Interviewer: How does a small helical protein grip a surface that mixes oily side chains, acidic groups and exposed backbone? That is the problem posed by this site on the HigA family addiction module antidote protein.

The target is: MRPVHPGEVLRDELDELGMSASALSKALDVPVNRMTMILNGQRGVSADTALRLARYFGTTPQLWLNLQKTWELRKAETEAGQQISKCVKPRKPAAADAVADARS

The starting minibinder is: HSNLSARQLAEAIMKIVETISDKKERKAAVQRFVKENRPSDILLQLLAIVAEGRDPTPAVLRVLRKVSDDAKDRETLQLILDMLQ

Designer: It has to cover the nonpolar surface without leaving polar groups stripped of both water and partners. All structures and binding outcomes here are computed, with no experiment behind them.

Interviewer: The first trial is V67I, in the binder's fourth helix. What happens?

Designer: It gives a better predicted binder and becomes the running best. Valine touches only target L67. Isoleucine keeps that contact, reaches target M1 and adds a backbone-to-backbone hydrogen bond with target R2. The extra carbon probably fills spare room.

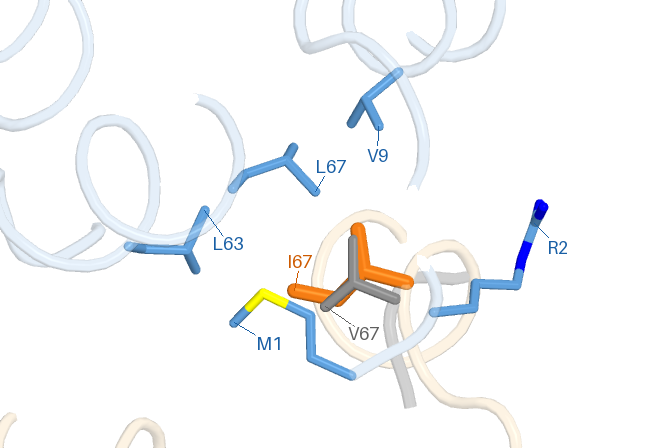
V67I beside target M1, R2 and L67, with the old side chain gray, the new one orange and target residues blue. Each close-up shows one of several predicted models, with close polar atoms joined by dashes; the text goes by what most predictions agree on, which may be fewer bonds.

Interviewer: And K66R, next door?

Designer: Predicted binding is about the same, so lysine stays. Both form salt bridges with target E8 and D12. Arginine loses lysine's packing and its backbone hydrogen bond to target R2, but also avoids R2's positive charge, so the effects may cancel.

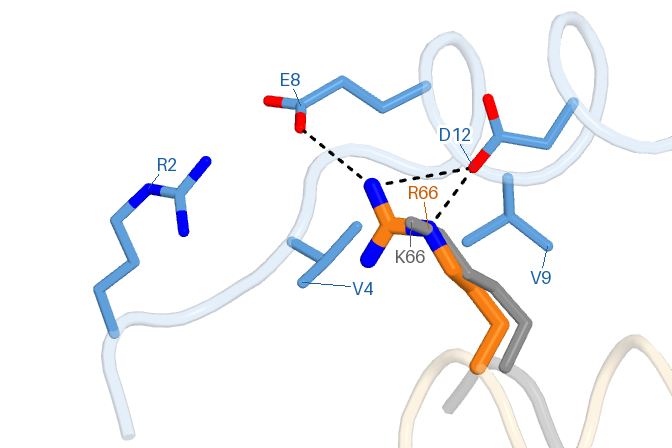
K66R with target R2, E8, V9 and D12.

Interviewer: What about R54N, in a loop, together with V60Q in helix 4?

Designer: That variant is expected to be a much weaker binder and is dropped. Beforehand, binder R54 grazes target G58 and T59, while binder V60 rests on T59. The variant has no reliable placement on the target, so contacts cannot tell us which mutation is responsible.

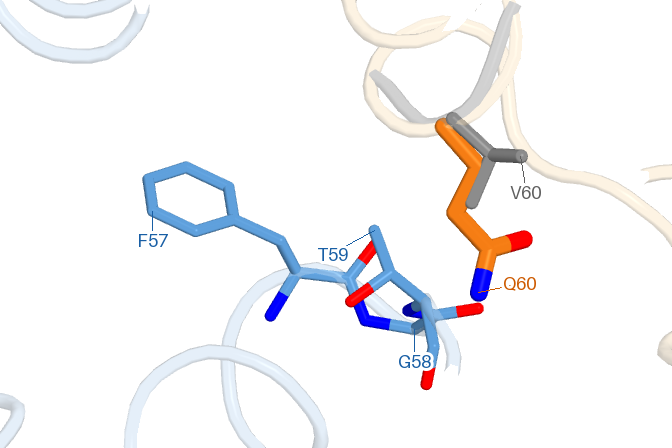
V60Q laid onto the earlier design's pose, near target F57, G58 and T59.

Interviewer: Suppose Q45E, in helix 3, comes with V60A.

Designer: This is a far better predicted binder, and both mutations carry forward. Binder Q45 only skims the target, whereas glutamate hydrogen-bonds to target T60 and N66 and lies against target L63. Alanine trades valine's packing on target T59 for light contact with that loop, and binder A59 now meets target F57. A smaller residue may let the helix settle closer, but this trial cannot divide the credit.

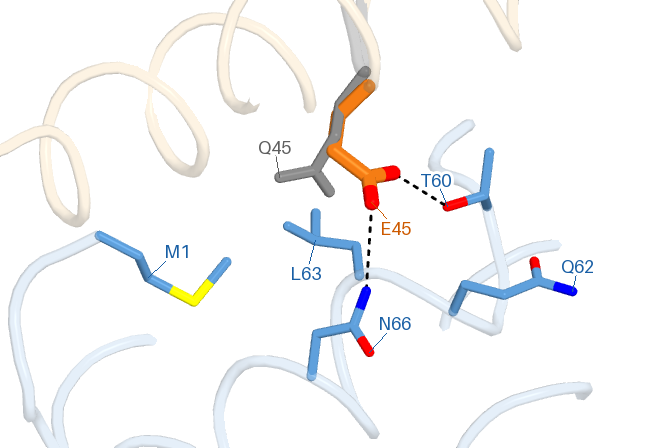
Q45E with target T60, L63 and N66.

Interviewer: What does A59L do in helix 4?

Designer: It makes a much poorer predicted binder, so alanine stays. Leucine keeps the contact with target F57 and reaches target L17, but binder K66 loses its salt bridge to target E8. The added bulk plausibly shifts the helix.

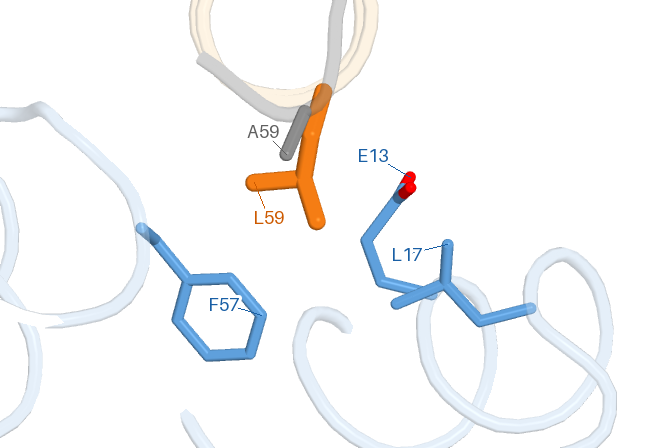
A59L with target E13, L17 and F57.

Interviewer: And A60Q, one position along?

Designer: Expect a much weaker binder than the running best. Glutamine presses on target T59, which alanine only brushes, and binder I49 gains target T60. However, binder I42 leaves target M1, and two hydrogen bonds go: binder E45 to target N66, and binder R54 to the backbone of T59. There seems to be little room here.

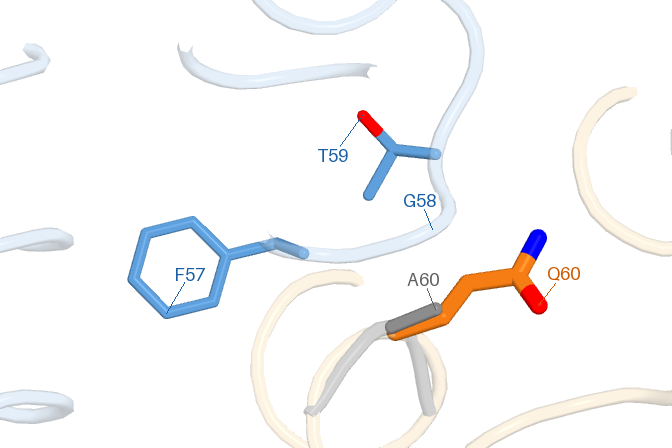
A60Q with target F57, G58 and T59.

Interviewer: How does V63I, also in helix 4, fare?

Designer: It is expected to be a stronger binder and becomes the running best. Valine sits against target V9, L63 and W64. Isoleucine keeps V9 and W64 and exchanges L63 for target F57, apparently fitting this aromatic, nonpolar patch more fully.

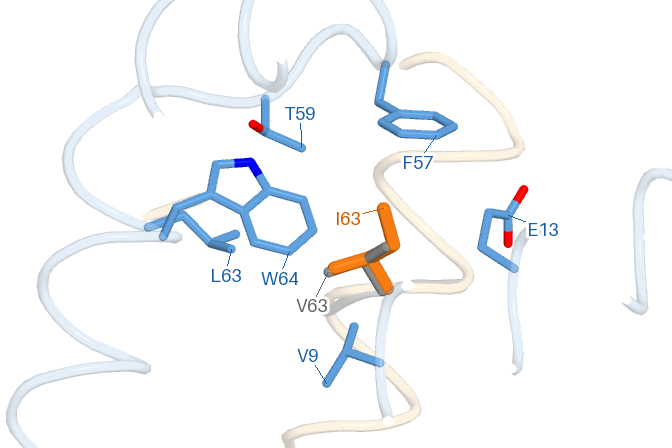
V63I among target V9, F57, L63 and W64.

Interviewer: Next, G53V in a loop, paired with I67T?

Designer: The pair yields a far poorer predicted binder and is set aside. Binder position 53 has no steady target contact either way. Threonine retains the backbone bond to target R2 and contacts with target V9 and L67, but loses target M1 and L63. Binder R54 and A59 also lose contacts. Reduced nonpolar coverage or a loop strained without glycine could be responsible.

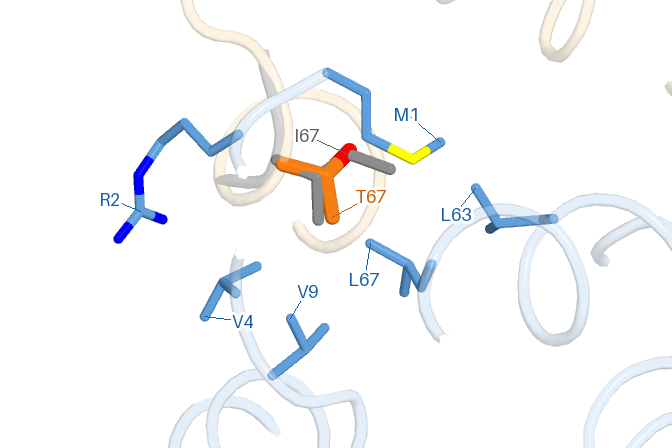
I67T with target M1, R2, V9, L63 and L67.

Interviewer: What about E45Q with L64A, in helix 4?

Designer: That is a poorer predicted binder, so neither is kept. Glutamine hydrogen-bonds to target T60 and the backbone of target L63 but misses target N66. Alanine gives up leucine's contact with target L63, and binder I42, R54 and A59 lose contacts too. Either mutation could contribute.

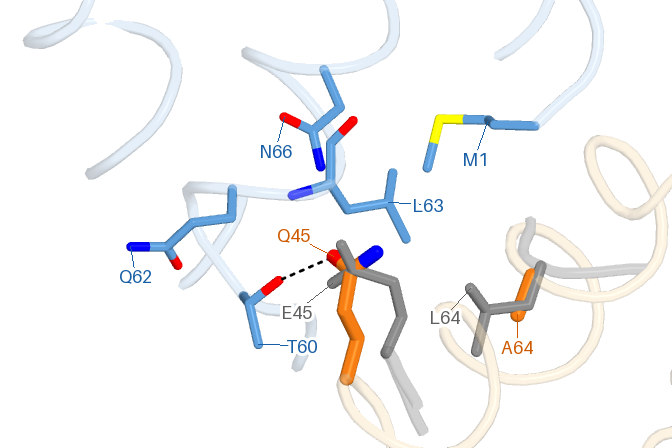
E45Q and L64A with target T60, L63 and N66.

Interviewer: And E45Q alone?

Designer: It too is expected to be a weaker binder than the running best. Glutamine still lies against target L63, but the hydrogen bonds to target T60 and N66 disappear. This isolates a benefit of glutamate, probably because its carboxylate can accept bonds from both partners.

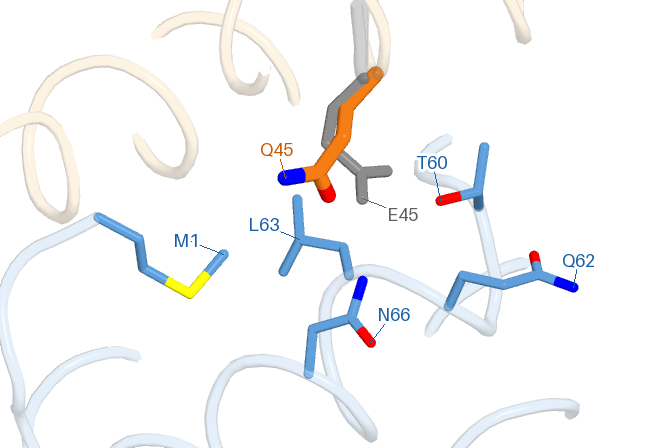
E45Q with target T60, L63 and N66.

Interviewer: What comes of A59T?

Designer: A much poorer predicted binder, and alanine remains. Threonine still touches target F57 and adds a hydrogen bond to target E13. Yet binder I63 loses F57, and binder I67 loses target V9 and L63. As with leucine, a local gain seems to unseat contacts farther along the helix.

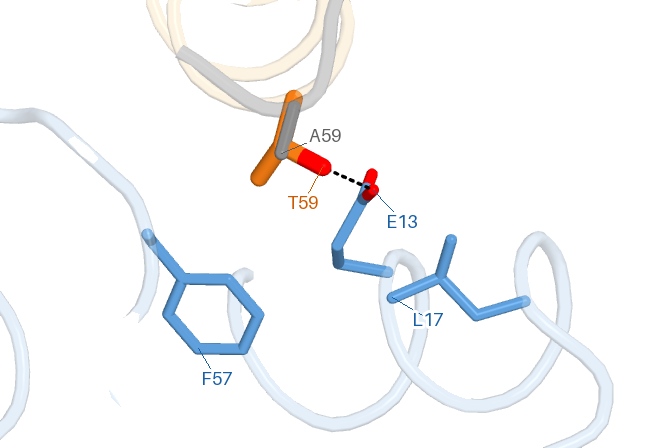
A59T with target E13, L17 and F57.

Interviewer: How about E45Q combined with the loop mutation T57S?

Designer: This is expected to be a weaker binder, and the running best stands. Serine preserves threonine's hydrogen bond to the backbone of target F57, while glutamine loses glutamate's bonds and makes only glancing contacts. The outcome resembles E45Q alone, so there is no clear effect of serine.

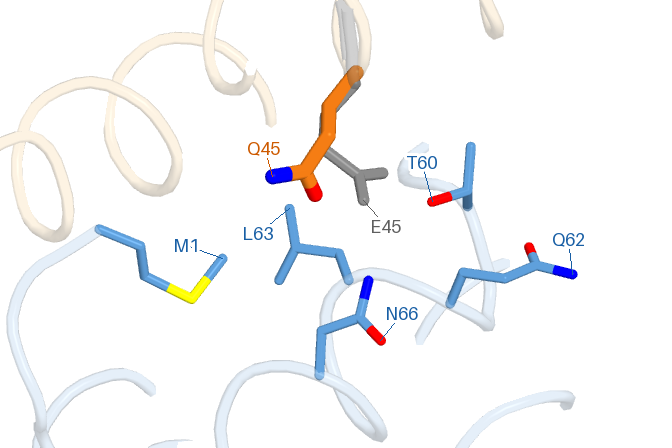
E45Q near target M1, T60, L63 and N66.

Interviewer: What does A60Q do now that the binder carries I63?

Designer: Again it is a far poorer predicted binder. Like alanine, glutamine only brushes target F57, G58 and T59. Binder E45 gains contacts with target T60, but binder T57 and A59 both lose hold of F57. The details differ, yet both A60Q trials suggest that a long side chain disturbs the surrounding fit.

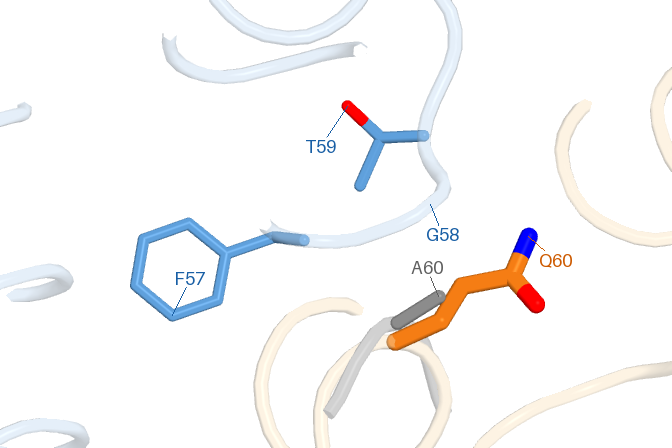
A60Q beside target F57, G58 and T59.

Interviewer: And D69M, in the loop after helix 4?

Designer: Predicted binding is essentially unchanged, so aspartate stays. It touches target M1 and hydrogen-bonds to its backbone, whereas methionine lies against target M1 and R2. Added packing may offset the lost bond.

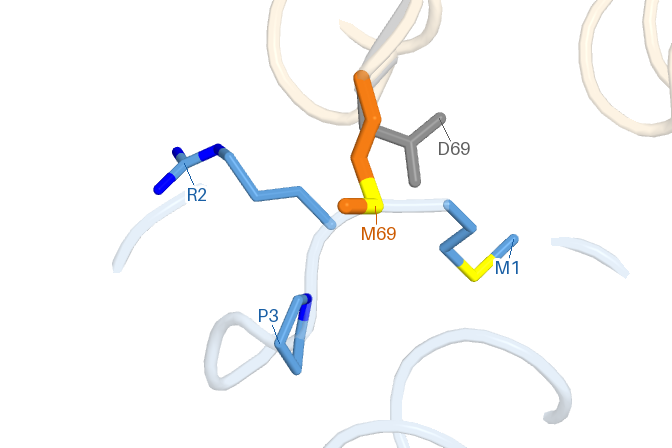
D69M with target M1, R2 and P3.

Interviewer: What about I49R in helix 3 with R62E in helix 4?

Designer: The result is expected to be a much weaker binder and is discarded. In the running best, I49 rests on target T59, while R62 forms a salt bridge with target E13 and touches target E16. The variant has no dependable bound arrangement. Glutamate facing two acids could be repelled, and arginine could crowd T59, but neither mutation is tested alone.

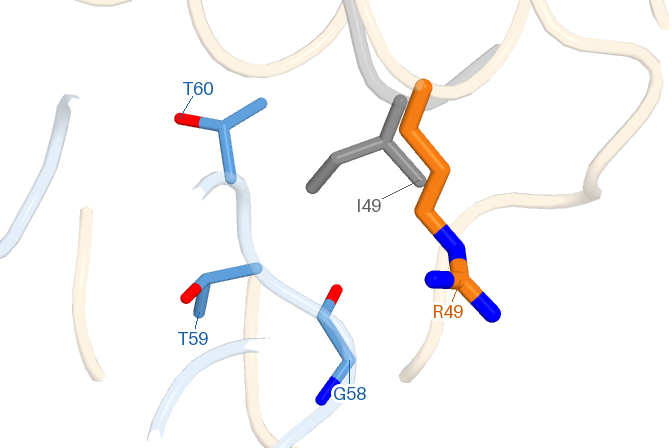
I49R with target G58, T59 and T60.

Interviewer: And I63D?

Designer: It is a far poorer predicted binder, so isoleucine stays. Isoleucine nestles among target V9, F57 and W64, while the aspartate variant cannot be placed with confidence. Burying a charge among those nonpolar groups is probably too costly.

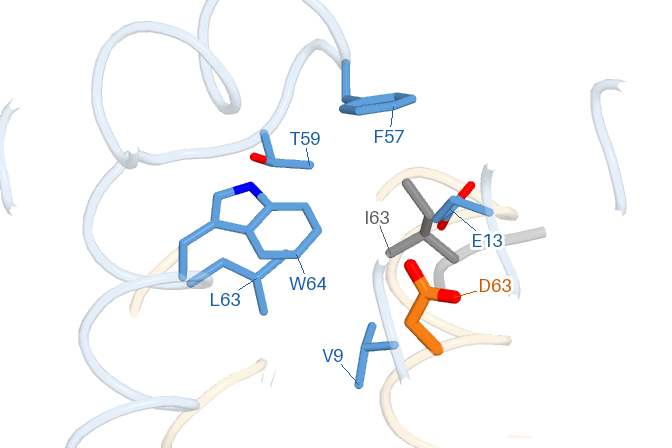
I63D with target V9, F57 and W64.

Interviewer: Which design ranks best overall?

Designer: The one carrying Q45E, V60A, V63I and V67I. It has a confidently modelled interface and is expected to be a much stronger binder than the start.

Its sequence is: HSNLSARQLAEAIMKIVETISDKKERKAAVQRFVKENRPSDILLELLAIVAEGRDPTPAALRILRKISDDAKDRETLQLILDMLQ

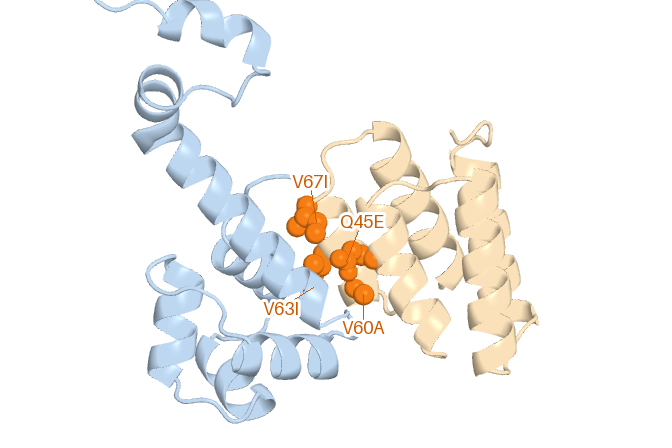
The final complex, with the target pale blue, the binder pale orange and side chains that differ from the start as orange spheres.

Interviewer: So what does this target want from a binder?

Designer: The predictions favor a nonpolar core on helix 4, with isoleucine at 63 against target V9, F57 and W64, and isoleucine at 67 against target M1, V9, L63 and L67. On helix 3 they favor glutamate at 45, hydrogen-bonded to target T60 and N66.

Around that core, the best design keeps alanine at binder positions 59 and 60 and faces the target's acids with positive charges at 62 and 66, although arginine at 62 is never assessed alone. Lysine and arginine serve similarly at 66, as do aspartate and methionine at 69.

The predictions argue against larger residues at binder positions 59 and 60, a negative charge at 63 and, less certainly, a smaller polar residue at 67 or an acid at 62. They favor an added contact only when the rest of the interface stays well seated.